# Designing a minibinder against a phosphatase-like domain from Noviherbaspirillum

This site asks a binder to deal with two kinds of chemistry at once. Small nonpolar patches lie among arginines, acidic side chains and exposed loop backbone, and covering a patch can strip water from polar neighbors that then need new partners. The target is the beta-lactamase hydrolase-like protein phosphatase-like domain-containing protein from Noviherbaspirillum.

Target sequence: MTATVTPIDDKFCVAPQLRPEELADIARMGFRSVINNRPDGEGGAEQPQNALLESAASAAGIAYAYLPVNPRAIDQEAVDRMRKLVETLPTPILAFCRSGARSTALYRLAMEQAKGGQADV

Starting minibinder, 92 residues: QNLFGKKLSEASKEERRELAKQFYEFFKKKFGEELAKKYEELMYKFFDEIAERGYSNADELKEEDPELTDEEVFNTLVLQFKGFVKREEAKQ

The two are predicted to dock like this:
Amino acid sequence: MTATVTPIDDKFCVAPQLRPEELADIARMGFRSVINNRPDGEGGAEQPQNALLESAASAAGIAYAYLPVNPRAIDQEAVDRMRKLVETLPTPILAFCRSGARSTALYRLAMEQAKGGQADV
Amino acid sequence: QNLFGKKLSEASKEERRELAKQFYEFFKKKFGEELAKKYEELMYKFFDEIAERGYSNADELKEEDPELTDEEVFNTLVLQFKGFVKREEAKQ
Repeated sequence: MTATVTPIDDKFCVAPQLRPEELADIARMGFRSVINNRPDGEGGAEQPQNALLESAASAAGIAYAYLPVNPRAIDQEAVDRMRKLVETLPTPILAFCRSGARSTALYRLAMEQAKGGQADV
Repeated sequence: QNLFGKKLSEASKEERRELAKQFYEFFKKKFGEELAKKYEELMYKFFDEIAERGYSNADELKEEDPELTDEEVFNTLVLQFKGFVKREEAKQ
């Protein structure tokens, strides 16, 4: 089974929900890191648990971070944590959630805010 | 609320003016009148930028979760606006 990957820029891509068996393919595609933005339990029993994905990433030699975010409650803390991960994880990075949309929004918010420095808001 | 029944990136000039007025009131309630007035003109430019670029983070999230409320949409827009303000102030 082959993961569907959508590039956002040359260092960052997004995908819908990954499965543990896809991590070897992700490594072969050249990704150095994976970010999981989907809280455990959101998709019910069909959603692989974060722990299984983390183990599969470790076995494939991919750095792995769990940053669960509710798409209806994105806040500044989530954006700040995303920015820090993007700045510190080996690139290229693949982030996923249910569809990739939440991961895309988090990345774009993080990068837009980083370029301008800090604001009072 | 579905703001005018379409994506923010597809809003007409008149719809963007109304969105900016609604965003101003939301922003004022959240951060106070002084800060809202400081950024009021940039709020209009912000919605123009969203339309010119053809995307917004809020539109992307609504596509995957159509039940987002107006408040949730505006909260996401505040985060995006923060980045926009930083870019505009860096130009000066």

The structures, and every verdict on whether binding rises, falls or holds steady, are computed rather than measured. Each trial mutates the best design so far, called the parent, and is compared with it. Mutated positions always belong to the binder.

## Trial 1: E60D

E60, in binder helix 3, rests against target A101 and T104 and forms a salt bridge with target R108. Shortening it to aspartate leaves predicted binding about the same.

D60 keeps the salt bridge but gives up the other contacts, which suggests that glutamate's extra methylene contributes little. The starting design remains the parent.

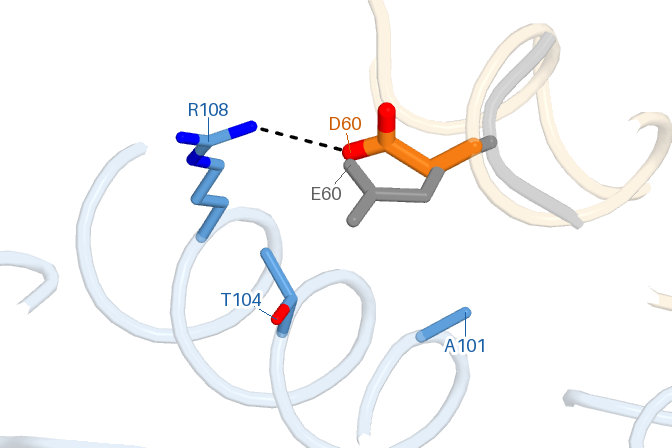
E60D with target A101, T104 and R108, showing the old side chain in gray, the new one in orange and target residues in blue. Each close-up shows one of several predicted models, with close polar atoms joined by dashes; the discussion ignores those that don't recur across predictions.

## Trial 2: E60D and V85I

The same shortening beside target R108 is now paired with V85I in helix 4, where the valine has no consistent target contact. The double mutant scores above the parent.

D60 again holds its salt bridge, while I85 reaches A119 in the target's C-terminal tail. Binder L35 also gains target D120, although binder Y39 loses target V121. Since E60D alone is neutral, the larger nonpolar side chain at 85 is the likelier source of the gain, though it is not tested alone. Both mutations are carried forward.

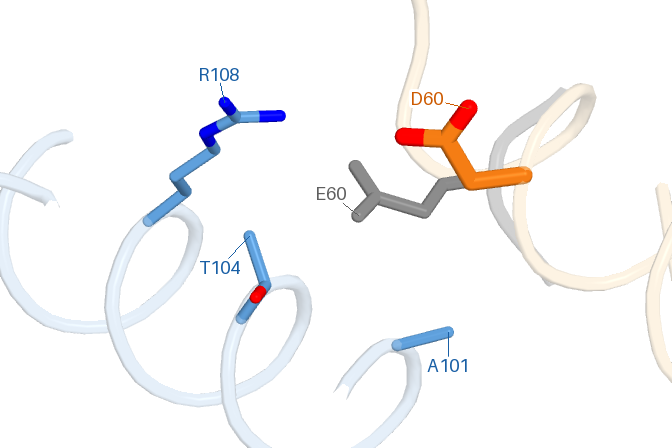
E60D beside target A101, T104 and R108.

## Trial 3: Y55W

Y55 sits in the binder loop before helix 3 and lies against target R108. With tryptophan there, predicted affinity is essentially unchanged.

W55 meets the same arginine. Either aromatic ring can offer it a flat surface, so the larger one apparently adds little. The parent keeps Y55.

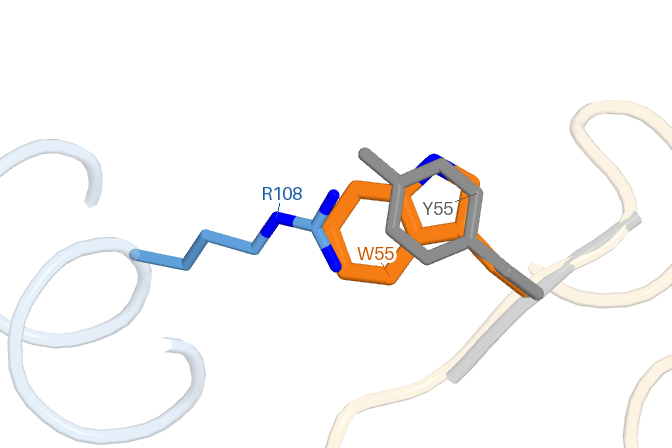
Y55W next to target R108.

## Trial 4: K82Q

K82, in helix 4, hydrogen bonds to target Q76 and lies along target Q113 and V121. Replacing it with glutamine makes predicted binding much weaker.

Q82 forms a hydrogen bond to target Q113 but no longer engages Q76 or V121. Lysine's long chain and charged tip probably link the target's helices and tail in a way that a shorter, neutral amide cannot. K82 stays.

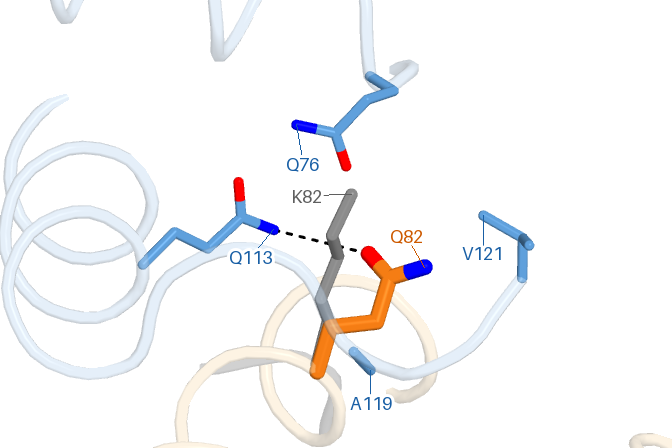
K82Q among target Q76, Q113, A119 and V121.

## Trial 5: L35N and E67W

L35, in helix 2, touches target D120. E67, in the loop after helix 3, makes a salt bridge and a backbone hydrogen bond with target R72. Together, the mutations give a poorer predicted binder, and neither is kept.

N35 only grazes target V121, and W67 retains the backbone bond without the charge pair. The salt bridges from binder K38 to target D120 and from binder E64 to target R98 also disappear. Lost charge pairing is a plausible cause, but the blame cannot be assigned to either mutation.

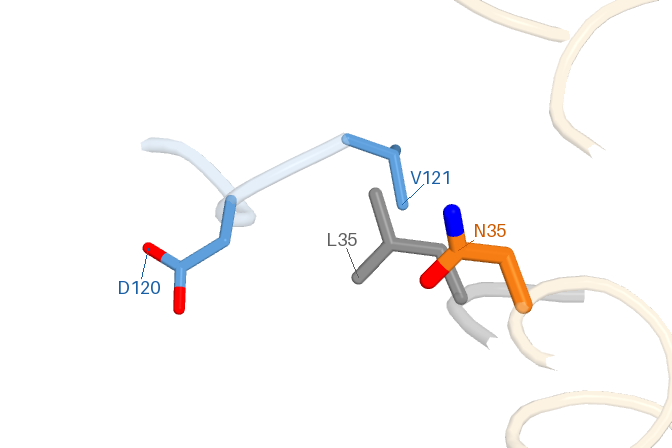
L35N near target D120 and V121.

## Trial 6: E72K

Binder E72, in helix 4, lies against target R72 and forms a salt bridge with it. Reversing the charge is expected to reduce affinity.

K72 still touches the arginine, but now brings a positive charge to it. Binder D65 picks up a salt bridge to that arginine, while binder E67 loses its backbone bond there. The replacement pairing seems insufficient to offset the repulsion and the lost bond, and E72 is retained.

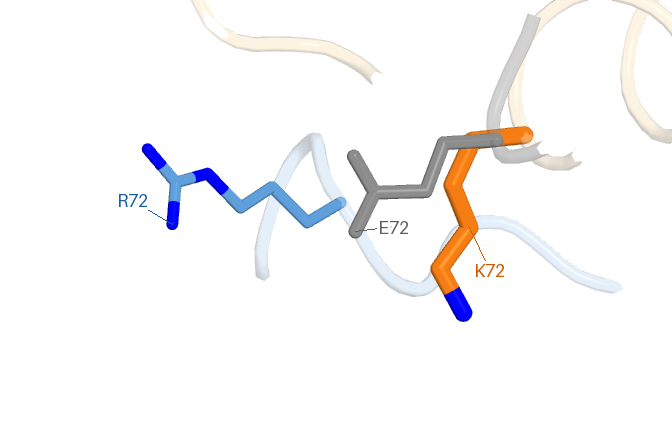
Binder mutation E72K beside target R72.

## Trial 7: Y39L

Y39, in helix 2, contacts target D120 and hydrogen bonds to its backbone. Predicted affinity decreases with leucine, so the parent stands.

L39 makes no lasting target contact, and binder L35, K38 and I85 lose their hold on target D120 and A119. Tyrosine's reach and hydroxyl may position the tail for these neighbors.

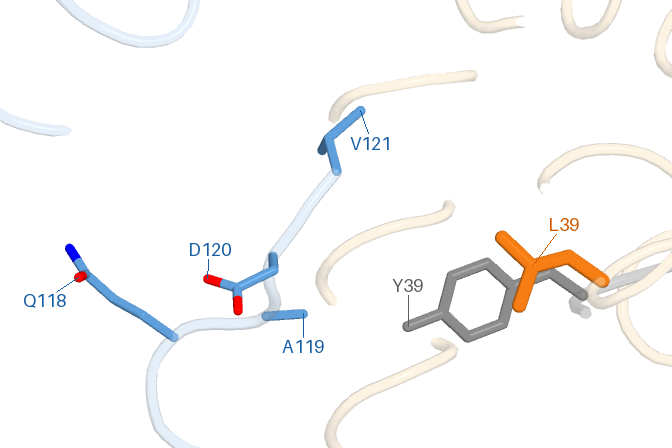
Y39L with target Q118, A119, D120 and V121.

## Trial 8: G83H

G83, in helix 4, just brushes target E112 and Q113. The histidine variant scores far below the parent and is dropped.

H83 actually adds contacts, touching target E112, Q113 and G116 and hydrogen bonding to the E112 backbone. However, binder F27, L35 and K38 lose their contacts with target V121 and D120. A likely reading is that the ring takes up room the tail needs to settle against the binder.

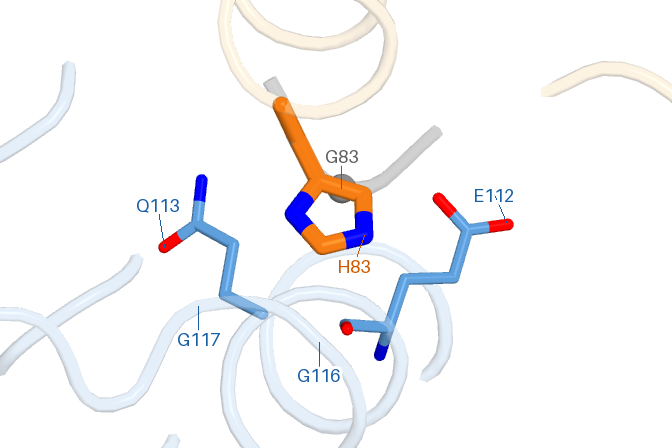
G83H with target E112, Q113, G116 and G117.

## Trial 9: L79I

Binder L79, in helix 4, nestles among target I74, D75, Q76 and L109, and its backbone hydrogen bonds to target Q113. Predicted binding is weaker with the isomer isoleucine.

I79 keeps most of this but loses target Q76, and binder K82 slips off target Q113. Moving the branch closer to the backbone probably spoils the fit despite similar hydrophobicity. Leucine stays.

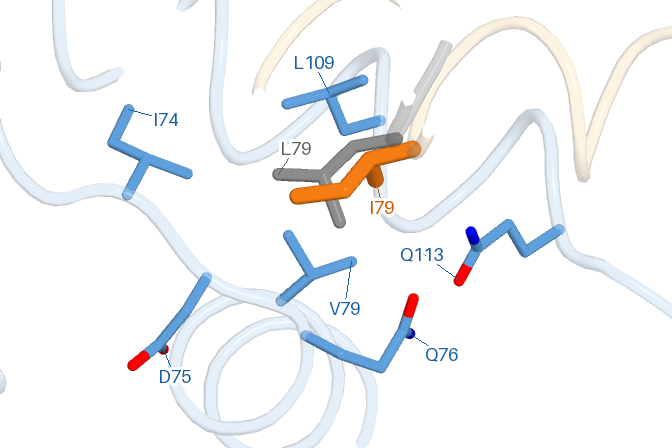
L79I among target I74, D75, Q76, V79, L109 and Q113.

## Trial 10: Q80E

Q80, also in helix 4, leans on target L109. Swapping its amide for a carboxylate is expected to enhance affinity, and Q80E joins the parent.

E80 touches the same leucine. Elsewhere, binder K86 gains target A119, while binder R53 loses a salt bridge with target E112 and binder D65 loses target R72. These contacts do not clearly explain the improvement.

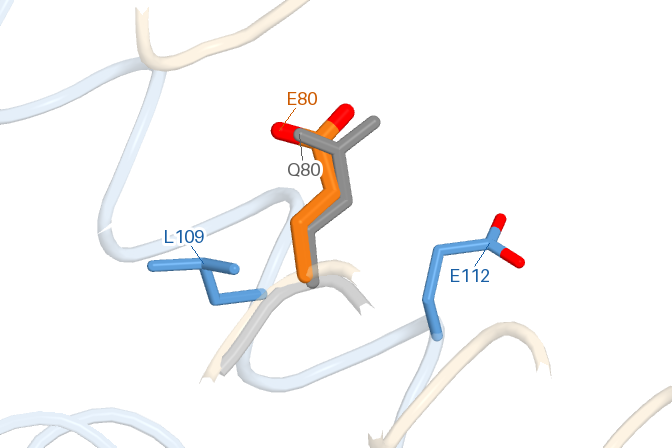
Q80E near target L109 and E112.

## Trial 11: L79S

Here the leucine that spans target I74, D75, Q76 and L109 becomes a small, polar serine. Predicted affinity decreases sharply.

S79 retains only target L109 and the backbone bond to target Q113. New polar contacts appear elsewhere, but apparently cannot make up for the nonpolar surface that leucine buries. The mutation is discarded.

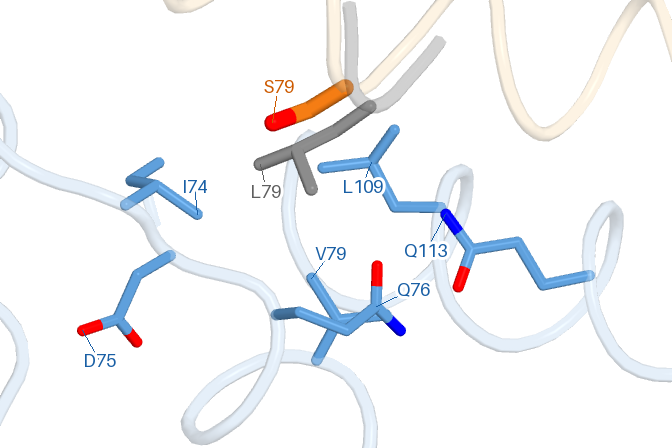
L79S with target I74, D75, Q76, V79, L109 and Q113.

## Trial 12: F31W

F31, in helix 1, sits against the target's last residue, V121. Enlarging it to tryptophan gives a poorer predicted binder.

W31 makes only glancing contact with that valine, and binder K82 and E89 lose packing against target Q76 and G117, respectively. The bulkier ring may fit less well beside the tail. F31 is kept.

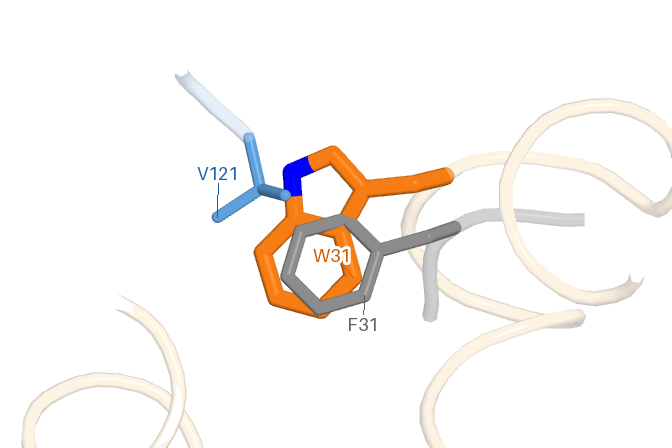
F31W beside target V121.

## Trial 13: N57S

In the current parent, N57 of helix 3 touches target A105 and R108. Predicted binding is stronger with serine, and N57S is carried forward.

S57 hydrogen bonds to the backbone of target A105 and contacts both A105 and L109. Binder D60, L61 and E63 gain target A105, P71 and A101, respectively, although binder L79 loses target L109. The smaller side chain plausibly lets helix 3 seat more closely.

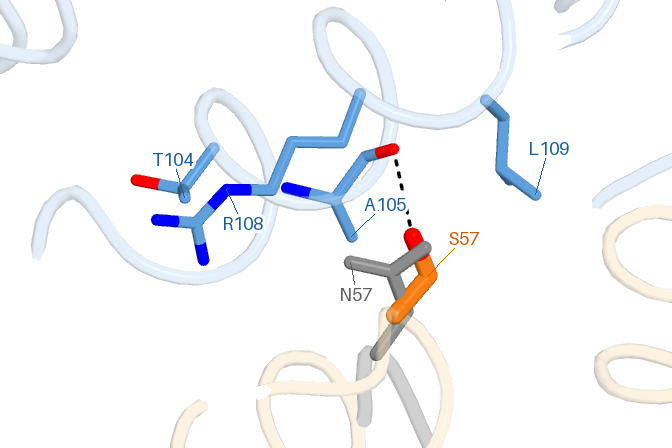
N57S with target T104, A105, R108 and L109.

## Trial 14: E72A

This mutation removes the helix 4 carboxylate that pairs with target R72. The design scores about level with the parent, which stays as it is.

A72 hardly reaches the arginine, but binder D65 forms a salt bridge with it. The same substitute pairing appears with E72K, so that earlier penalty may owe more to adding a positive charge than to losing the glutamate.

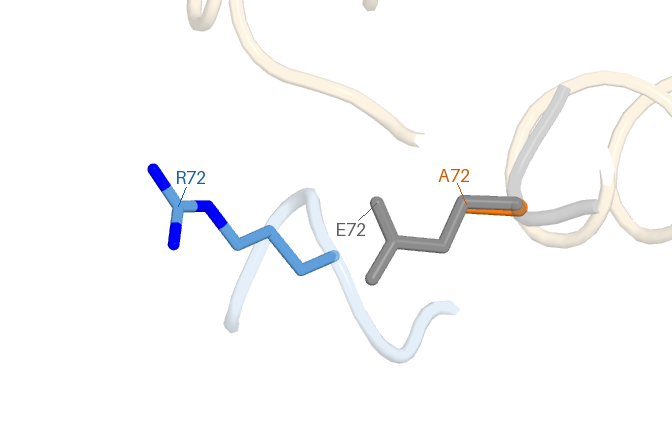
Binder mutation E72A next to target R72.

## Trial 15: E64W and K82H

E64, in helix 3, hydrogen bonds to the target loop at R98 and S99, touches target P71 and C97, and forms a salt bridge with target R102. Binder K82 links target Q76, Q113 and V121. Replacing both is expected to reduce affinity greatly.

W64 touches only target P71, and H82 only target Q113. The hydrogen bonds at both positions vanish, as do other contacts with the tail. Either mutation could account for much of the drop, and neither is adopted.

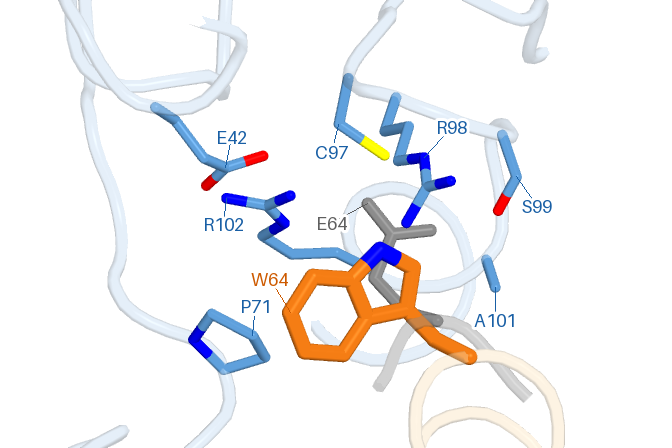
E64W with target E42, P71, C97, R98, S99, A101 and R102.

## Trial 16: L79F

Binder L79 now rests against target I74, D75 and Q76. With phenylalanine in its place, the design is a much poorer predicted binder.

F79 keeps target D75, Q76 and the backbone bond to Q113 but loses I74, and binder K82 again loses target Q113. Alongside the isoleucine and serine results, this suggests that the spot selects for leucine's shape as well as its nonpolar character. L79 remains.

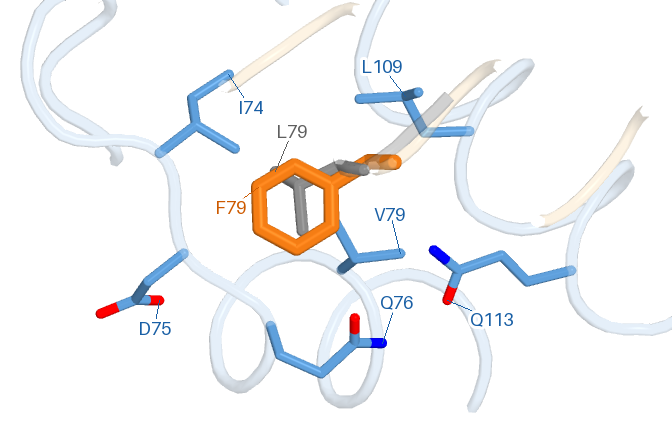
L79F among target I74, D75, Q76, V79, L109 and Q113.

## Trial 17: E64Y

Binder E64, bonded to target R98, S99 and R102, is now replaced on its own. Predicted binding is far weaker with tyrosine, and the mutation is rejected.

Y64 lies against target R98 and S99 without the hydrogen bonds or salt bridge. Backbone NH groups, a serine hydroxyl and an arginine make a typical anion-binding site, which probably explains the preference for glutamate even with target E42 nearby.

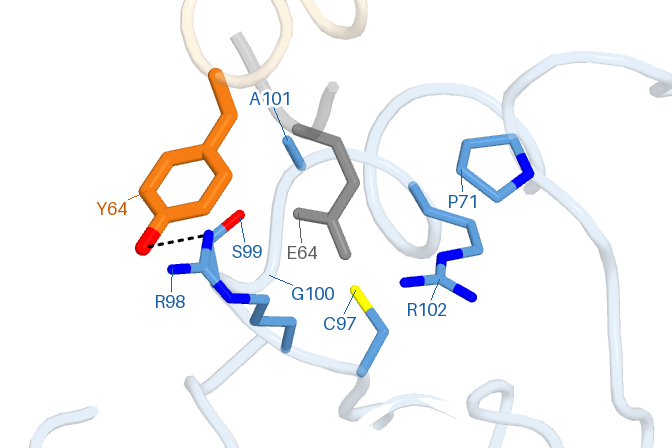
E64Y with target P71, C97, R98, S99, G100, A101 and R102.

## The final design and what this target wants

The best design is the one from trial 13, carrying N57S, E60D, Q80E and V85I. It scores far above the start, and its interface is predicted with confidence.

Final sequence: QNLFGKKLSEASKEERRELAKQFYEFFKKKFGEELAKKYEELMYKFFDEIAERGYSSADDLKEEDPELTDEEVFNTLVLEFKGFIKREEAKQ

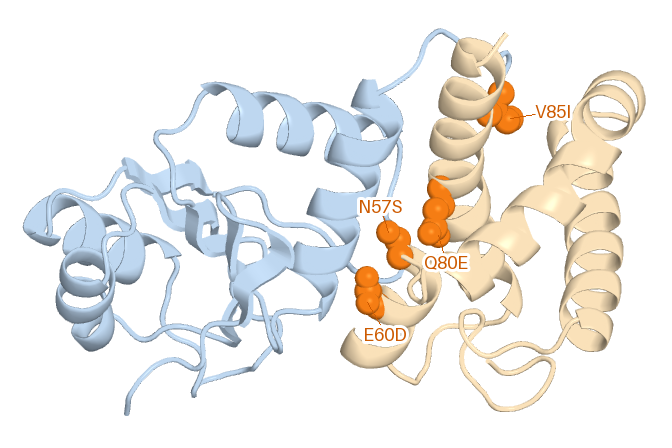
The final complex, with the target in pale blue, the binder in pale orange and side chains that differ from the start as orange spheres.

The predictions most strongly favor keeping the binder's anchors: glutamate at 64 for the target's R98–R102 region, leucine at 79 for its I74–Q76 patch, and lysine at 82 to span its Q76, Q113 and V121. Around these, they favor a small hydrogen-bonding serine at 57, glutamate at 80 and probably isoleucine at 85. The target's tail appears best served by binder F31 and Y39, with glycine leaving room at 83.

There is more latitude at binder positions 55, 60 and 72, where another aromatic, a shorter acid and alanine, respectively, are tolerated. The predictions argue against a positive charge at 72, aromatics at 64, a reshaped side chain at 79, a shorter neutral one at 82, and extra bulk at 31 or 83, even when that bulk makes contacts of its own.